Biochemist: A glycine, with no side chain to cover its backbone, lies amid this site on a MaoC-like domain-containing protein from Halieaceae.

The target's sequence is MWRFNNFEAGQTIALEDYPVTAEEIIEFATRYDPQPMHTDPVAAAHSPMGELIASGWHTCAIAMRLMCDAFITDSSSVAAPGVEQIQWLAPVRPGDIVSGHCMIEETRLSRSKPDRGVITAHVCLQRQDGVEVLHMKTTALYLV

The starting minibinder's sequence is SLSPETQKRLEELIEEFEKIRKEYQKIAQKYEAQGGKDPKMAKRLEELKKQLGAIAFAKRALRQ

How does the binder sit there?

Structural biologist: Its two helices meet over that target residue, Gly95. Structures and effects on binding alike come from computation, not experiment. Each variant changes the binder and is compared with the parent, the best design so far.

Biochemist: What about phenylalanine 17 to tryptophan with glutamate 32 to leucine?

Structural biologist: That is predicted to be severely damaging. In the parent, Phe17 rests against the target's Ile97 and Gln128, and Glu32 against its Ile26. The variant has no reliable docking. Tryptophan may be too bulky, but either change could be responsible.

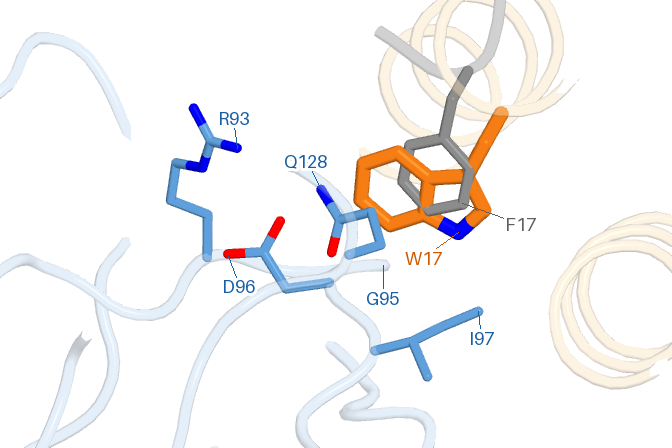
Phenylalanine 17 to tryptophan near target Ile97 and Gln128, with the old side chain gray, the new orange and target residues blue. In every panel, a dashed line is a polar contact in that particular model; some don't hold up in repeat predictions, and the text doesn't count them.

Biochemist: And lysine 49 to tyrosine with alanine 56 to tyrosine?

Structural biologist: These are predicted to be very damaging. The old residues only graze the target's Thr21 and Ile97. Tyr49 reaches its Pro19 and Thr21, while Tyr56 hydrogen-bonds to its Asp17 and contacts Ile97 and Gln128. The added contacts don't explain the loss.

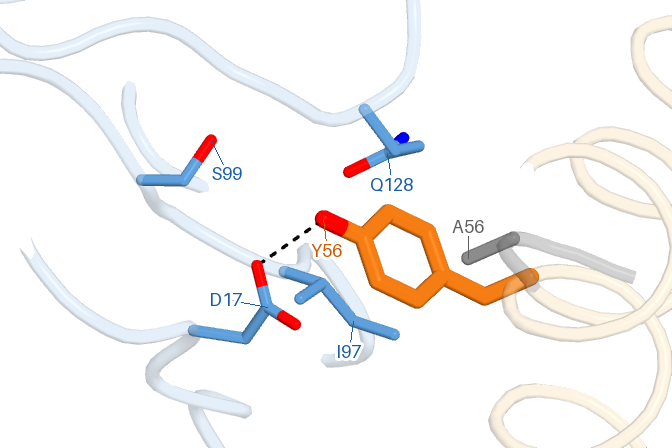
Alanine 56 to tyrosine near target Asp17, Ile97 and Gln128.

Biochemist: Glutamine 29 to arginine, together with alanine 56 to aspartate?

Structural biologist: The combination is predicted to be severely damaging. Gln29 lies against the target's Pro41 in the parent, but the variant cannot be placed with confidence. A charge beside the target's hydrophobic Ile97 could be costly, though Asp56 is not tested alone.

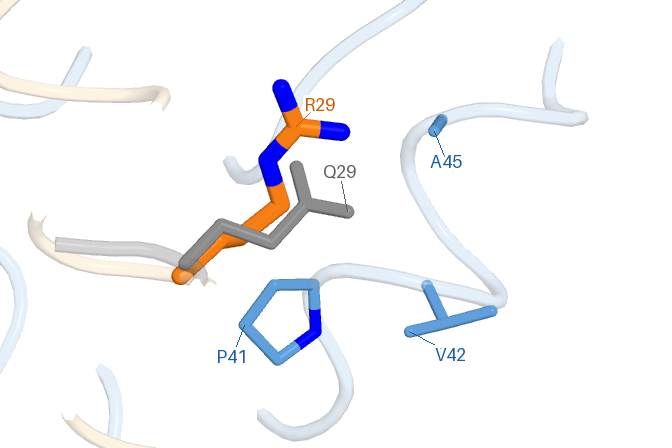
Glutamine 29 to arginine, overlaid on the parent's pose, near target Pro41 and Val42.

Biochemist: How about glutamine 25 to alanine and phenylalanine 57 to arginine?

Structural biologist: They are predicted to be advantageous, and both carry forward. Gln25 leans on the target's Glu51, whereas alanine only brushes it and Pro94. Neither residue at 57 keeps steady contact. Arginine might suit this acidic target from a distance, but the contacts offer no explanation.

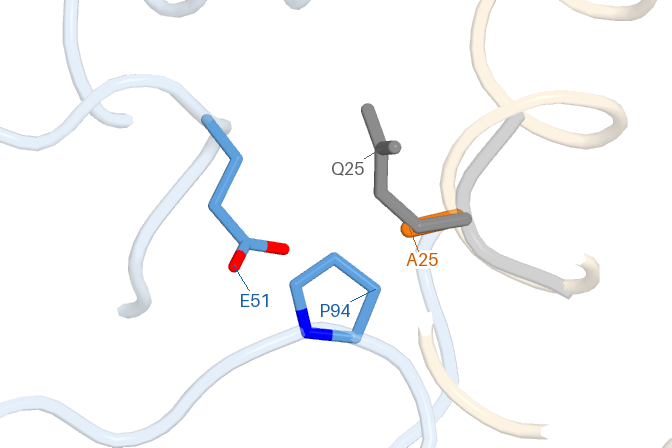
Glutamine 25 to alanine near target Glu51 and Pro94.

Biochemist: What does glutamate 32 to tyrosine do?

Structural biologist: It is predicted to be advantageous and joins the parent. Glutamate contacts only the target's Ile26, while tyrosine spans Glu23, Ile26 and Pro41. The ring probably covers that partly hydrophobic patch better, and a negative charge near Glu23 disappears. The binder's Arg21 does lose its packing against target Asp96.

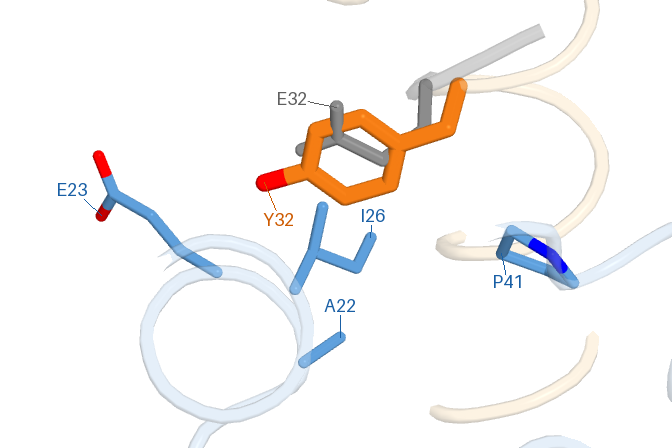
Glutamate 32 to tyrosine near target Glu23, Ile26 and Pro41.

Biochemist: And glutamine 29 to glutamate?

Structural biologist: That is predicted to be tolerated, with no clear gain, so glutamine stays. It now touches the target's Pro41 and Val42, and the similarly shaped glutamate keeps only Pro41. The Val42 contact seems to count for little.

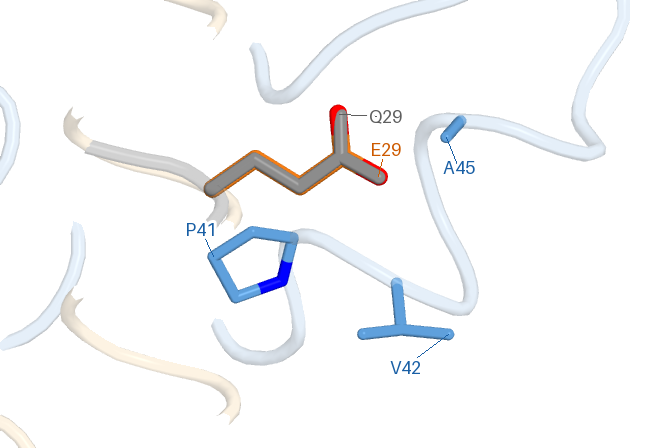
Glutamine 29 to glutamate near target Pro41 and Val42.

Biochemist: Glutamine 34 to alanine?

Structural biologist: This too is predicted to be tolerated, leaving the parent as it is. Neither side chain makes lasting contact with the target, which probably explains the indifference.

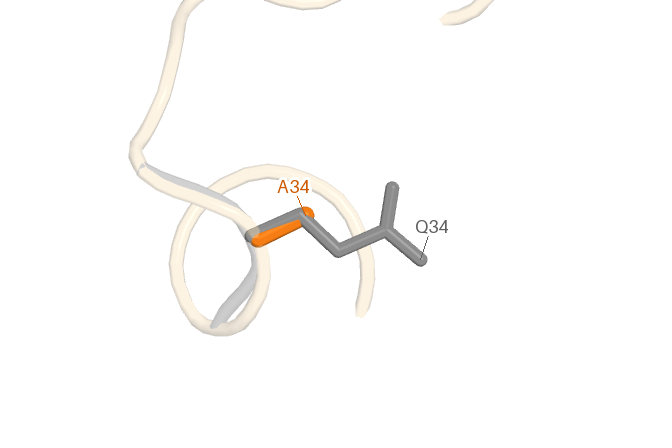
Glutamine 34 to alanine, with no target residue near enough to draw.

Biochemist: What happens with phenylalanine 17 to alanine plus tyrosine 32 to arginine?

Structural biologist: The result is predicted to be severely damaging. One ring is removed from the target's Ile97 and Gln128, the other from its Glu23, Ile26 and Pro41, and no dependable pose remains. Losing hydrophobic cover at either patch could account for it.

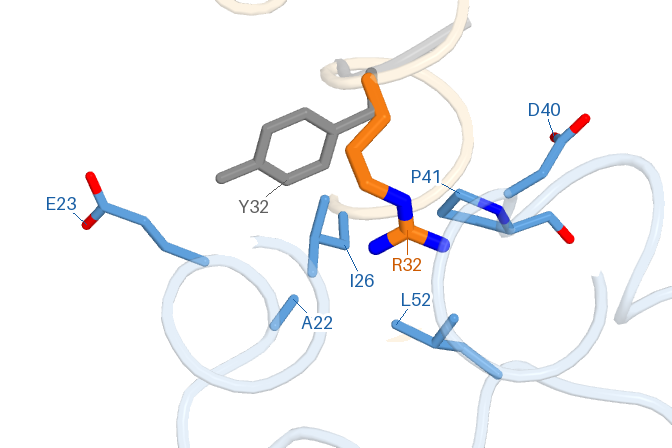
Tyrosine 32 to arginine, overlaid on the parent's pose, near target Glu23, Ile26 and Pro41.

Biochemist: And tyrosine 32 to arginine with arginine 60 to histidine?

Structural biologist: That pairing is also predicted to be severely damaging. It gives up the tyrosine's packing and Arg60's salt bridge to target Asp17, and docking is again uncertain. Arg32 recurring invites suspicion, but histidine, shorter and mostly neutral, may contribute.

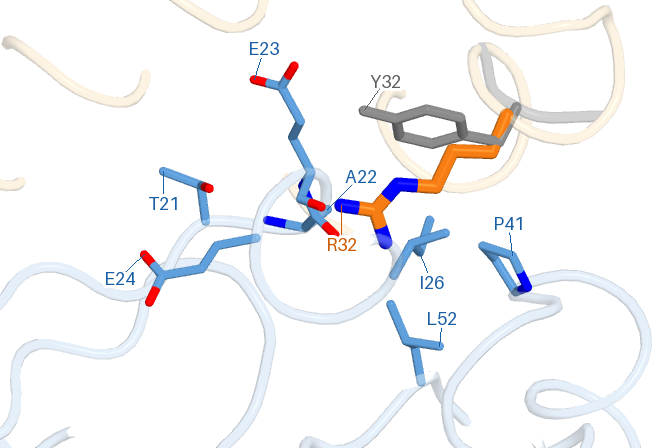
Tyrosine 32 to arginine, superimposed on the parent's pose, near target Glu23, Ile26 and Pro41.

Biochemist: What of glutamate 18 to glutamine?

Structural biologist: By itself, it is predicted to be highly damaging. Glu18 forms a salt bridge with the target's Arg93. Glutamine holds no steady contact, and the binder docks differently. Negative charge may help here, especially as the binder's Arg21 sits close to that same target arginine.

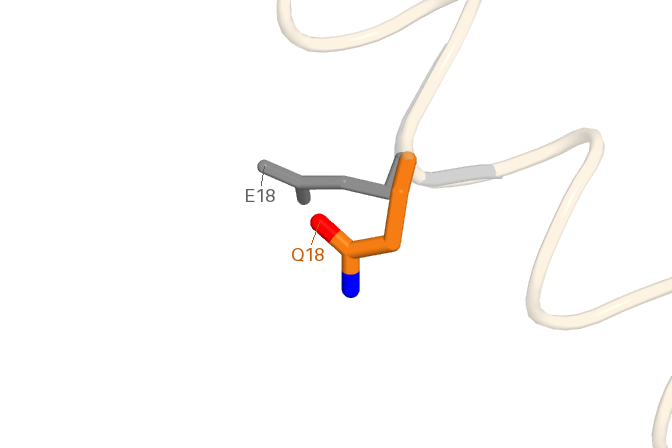
Glutamate 18 to glutamine, with the parent overlaid on the new pose and no target residue near enough to draw.

Biochemist: Suppose glutamate 18 to glutamine comes with arginine 60 to leucine?

Structural biologist: Together they are predicted to be highly damaging. The salt bridges to target Arg93 and Asp17 vanish, and Leu60 lies against target Glu16 in an altered pose. Gln18 already does great harm alone, so leucine's share is unclear.

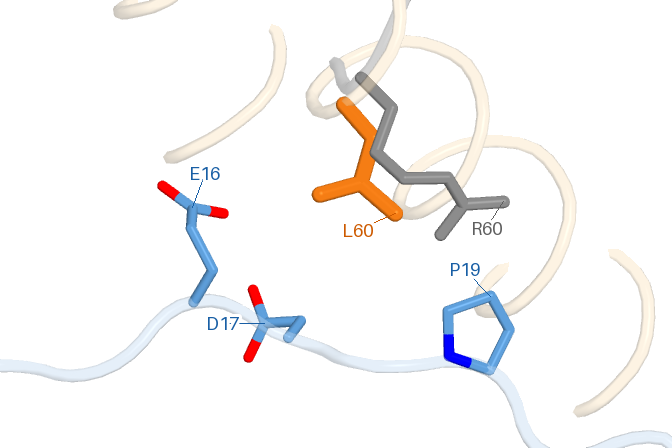
Arginine 60 to leucine, with the parent overlaid on the new pose, near target Glu16 and Asp17.

Biochemist: And glutamate 18 to aspartate with lysine 59 to isoleucine?

Structural biologist: This variant is predicted to be advantageous and becomes the parent. Yet Asp18 loses the bridge to target Arg93, and Ile59 only skims target Gln128, whose backbone the lysine hydrogen-bonds. Elsewhere, binder Ile14, Phe17 and Ala56 gain packing against target Asp129, Asp96 and Ile97, respectively, while Gln29 leaves target Val42. Neither change can take sole credit. Since aspartate keeps the charge that glutamine lacks, charge may matter more than the bridge itself.

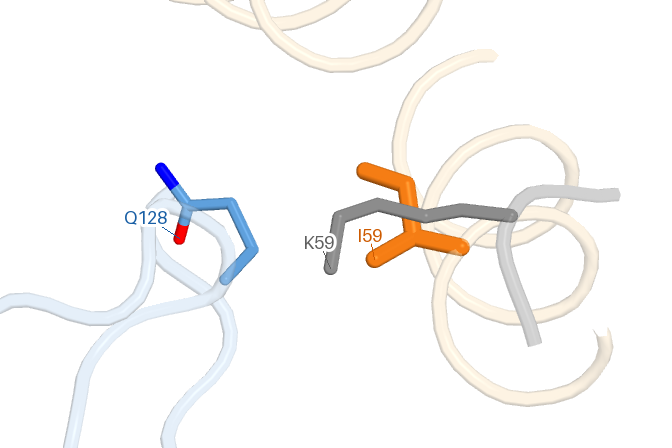
Lysine 59 to isoleucine near target Gln128.

Biochemist: Phenylalanine 17 to asparagine, alongside tyrosine 24 to glutamate?

Structural biologist: Those are predicted to be severely damaging. In the parent, Phe17 covers the target's Gly95, Asp96, Ile97 and Gln128, while Tyr24 lies over its Pro94 and Gly95 and hydrogen-bonds to its Ala22 backbone. No convincing pose survives, perhaps because smaller polar groups cannot replace flat rings against an exposed backbone.

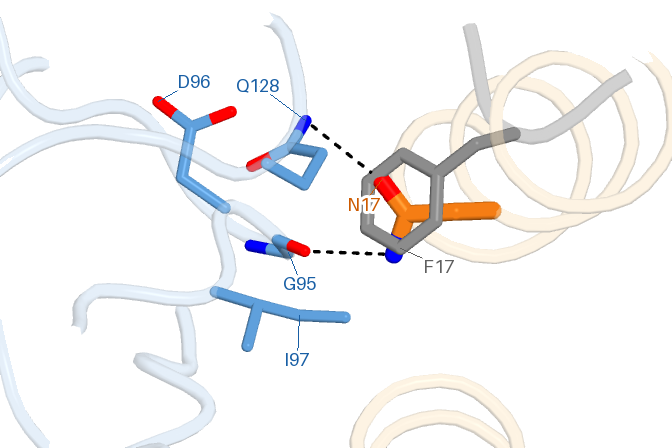
Phenylalanine 17 to asparagine near target Gly95, Asp96, Ile97 and Gln128.

Biochemist: What about tyrosine 24 to histidine?

Structural biologist: Even alone, that is predicted to be very damaging. Histidine loses the hydrogen bond to target Ala22 and scarcely reaches Pro94 and Gly95. The binder's Tyr32 also slips off target Pro41. Tyrosine's length and hydroxyl probably matter, beyond simply having a ring.

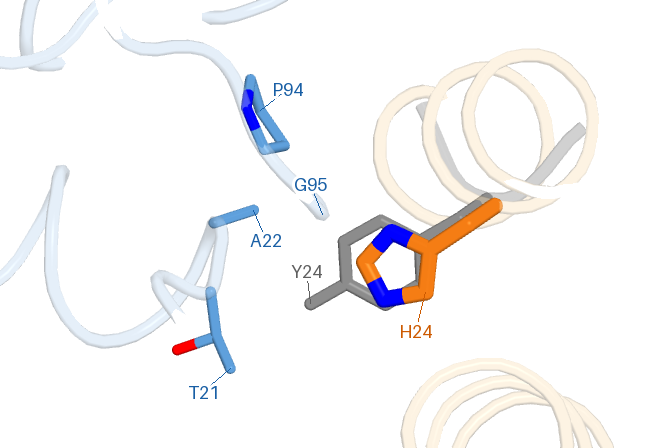
Tyrosine 24 to histidine near target Ala22, Pro94 and Gly95.

Biochemist: And leucine 52 to proline with alanine 56 to leucine?

Structural biologist: The pair is predicted to be damaging. Pro52 gives up leucine's contact with target Gly95, while Leu56 meets target Ile97 as alanine does. Binder Phe17, Lys49 and Arg60 lose contacts with target Asp96, Thr21 and the Leu15 backbone, respectively. Proline may distort the second helix, though its effect is not isolated.

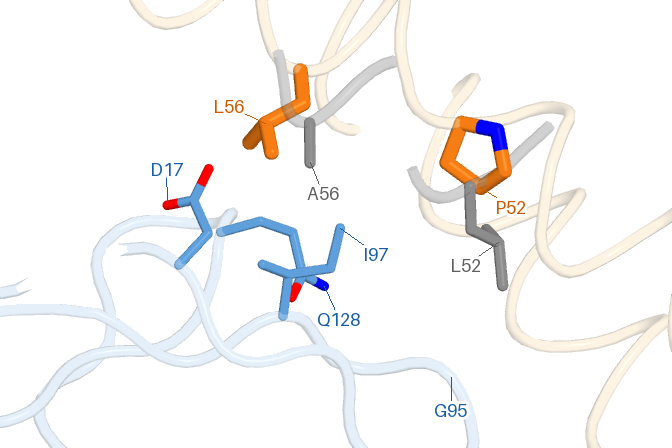
Leucine 52 to proline and alanine 56 to leucine near target Gly95 and Ile97.

Biochemist: How does tyrosine 24 to histidine fare with alanine 33 to isoleucine?

Structural biologist: It is predicted to be very damaging again. Ile33 packs against target Val42, which alanine merely grazes, but His24 still misses the hydrogen bond and most of the packing. Binder Lys49 leaves target Thr21, and Arg63 switches its hydrogen bond from the target's Gln128 backbone to Asp129's. The extra contact apparently cannot make up for the tyrosine.

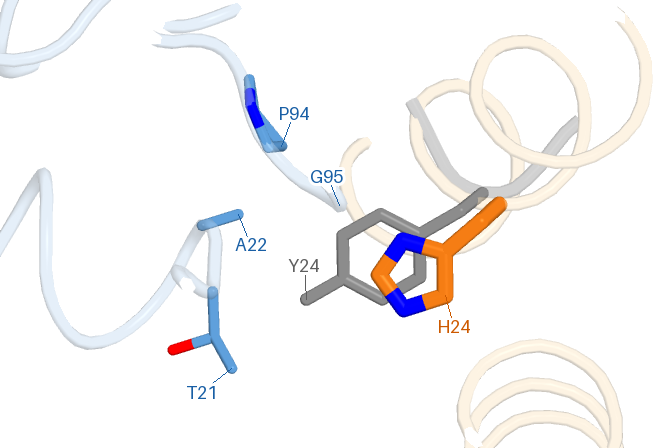
Tyrosine 24 to histidine beside target Ala22, Pro94 and Gly95.

Biochemist: Which design comes out best overall?

Structural biologist: The one carrying Asp18, Ala25, Tyr32, Arg57 and Ile59. Its modelled interface is confident, and it is predicted to be far better than the start.

Its sequence is SLSPETQKRLEELIEEFDKIRKEYAKIAQKYYAQGGKDPKMAKRLEELKKQLGAIARAIRALRQ

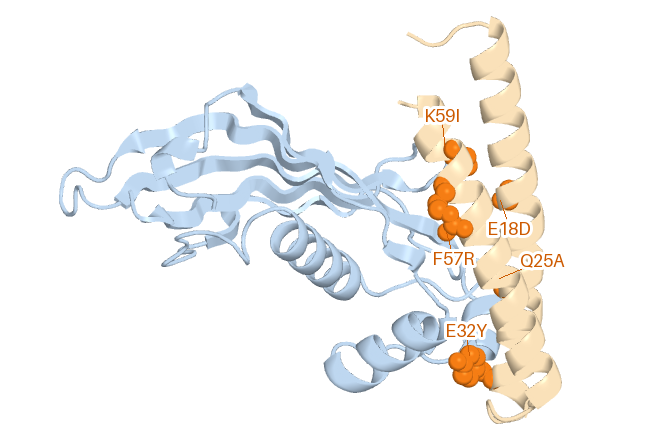
The final complex, with the target pale blue, the binder pale orange and side chains that differ from the start as orange spheres.

Biochemist: So what does this target want from a binder?

Structural biologist: The predictions favor covering the target's Pro94 to Ile97 stretch with Phe17, Tyr24 and Leu52, with the tyrosine also hydrogen-bonding to target Ala22. They favor another tyrosine at 32, over target Ile26 and Pro41. Binder Arg21 pairs with target Glu51, and Arg60 with target Glu16 and Asp17, though neither arginine is tested alone. Position 18 seems to want an acid, even without a salt bridge, while 29 and 34 allow some latitude.

The clearest things to avoid are histidine at 24 and glutamine at 18. Replacing Phe17, enlarging Ala56, or placing arginine at 32 or proline at 52 also looks unfavorable, but that evidence comes only from paired changes.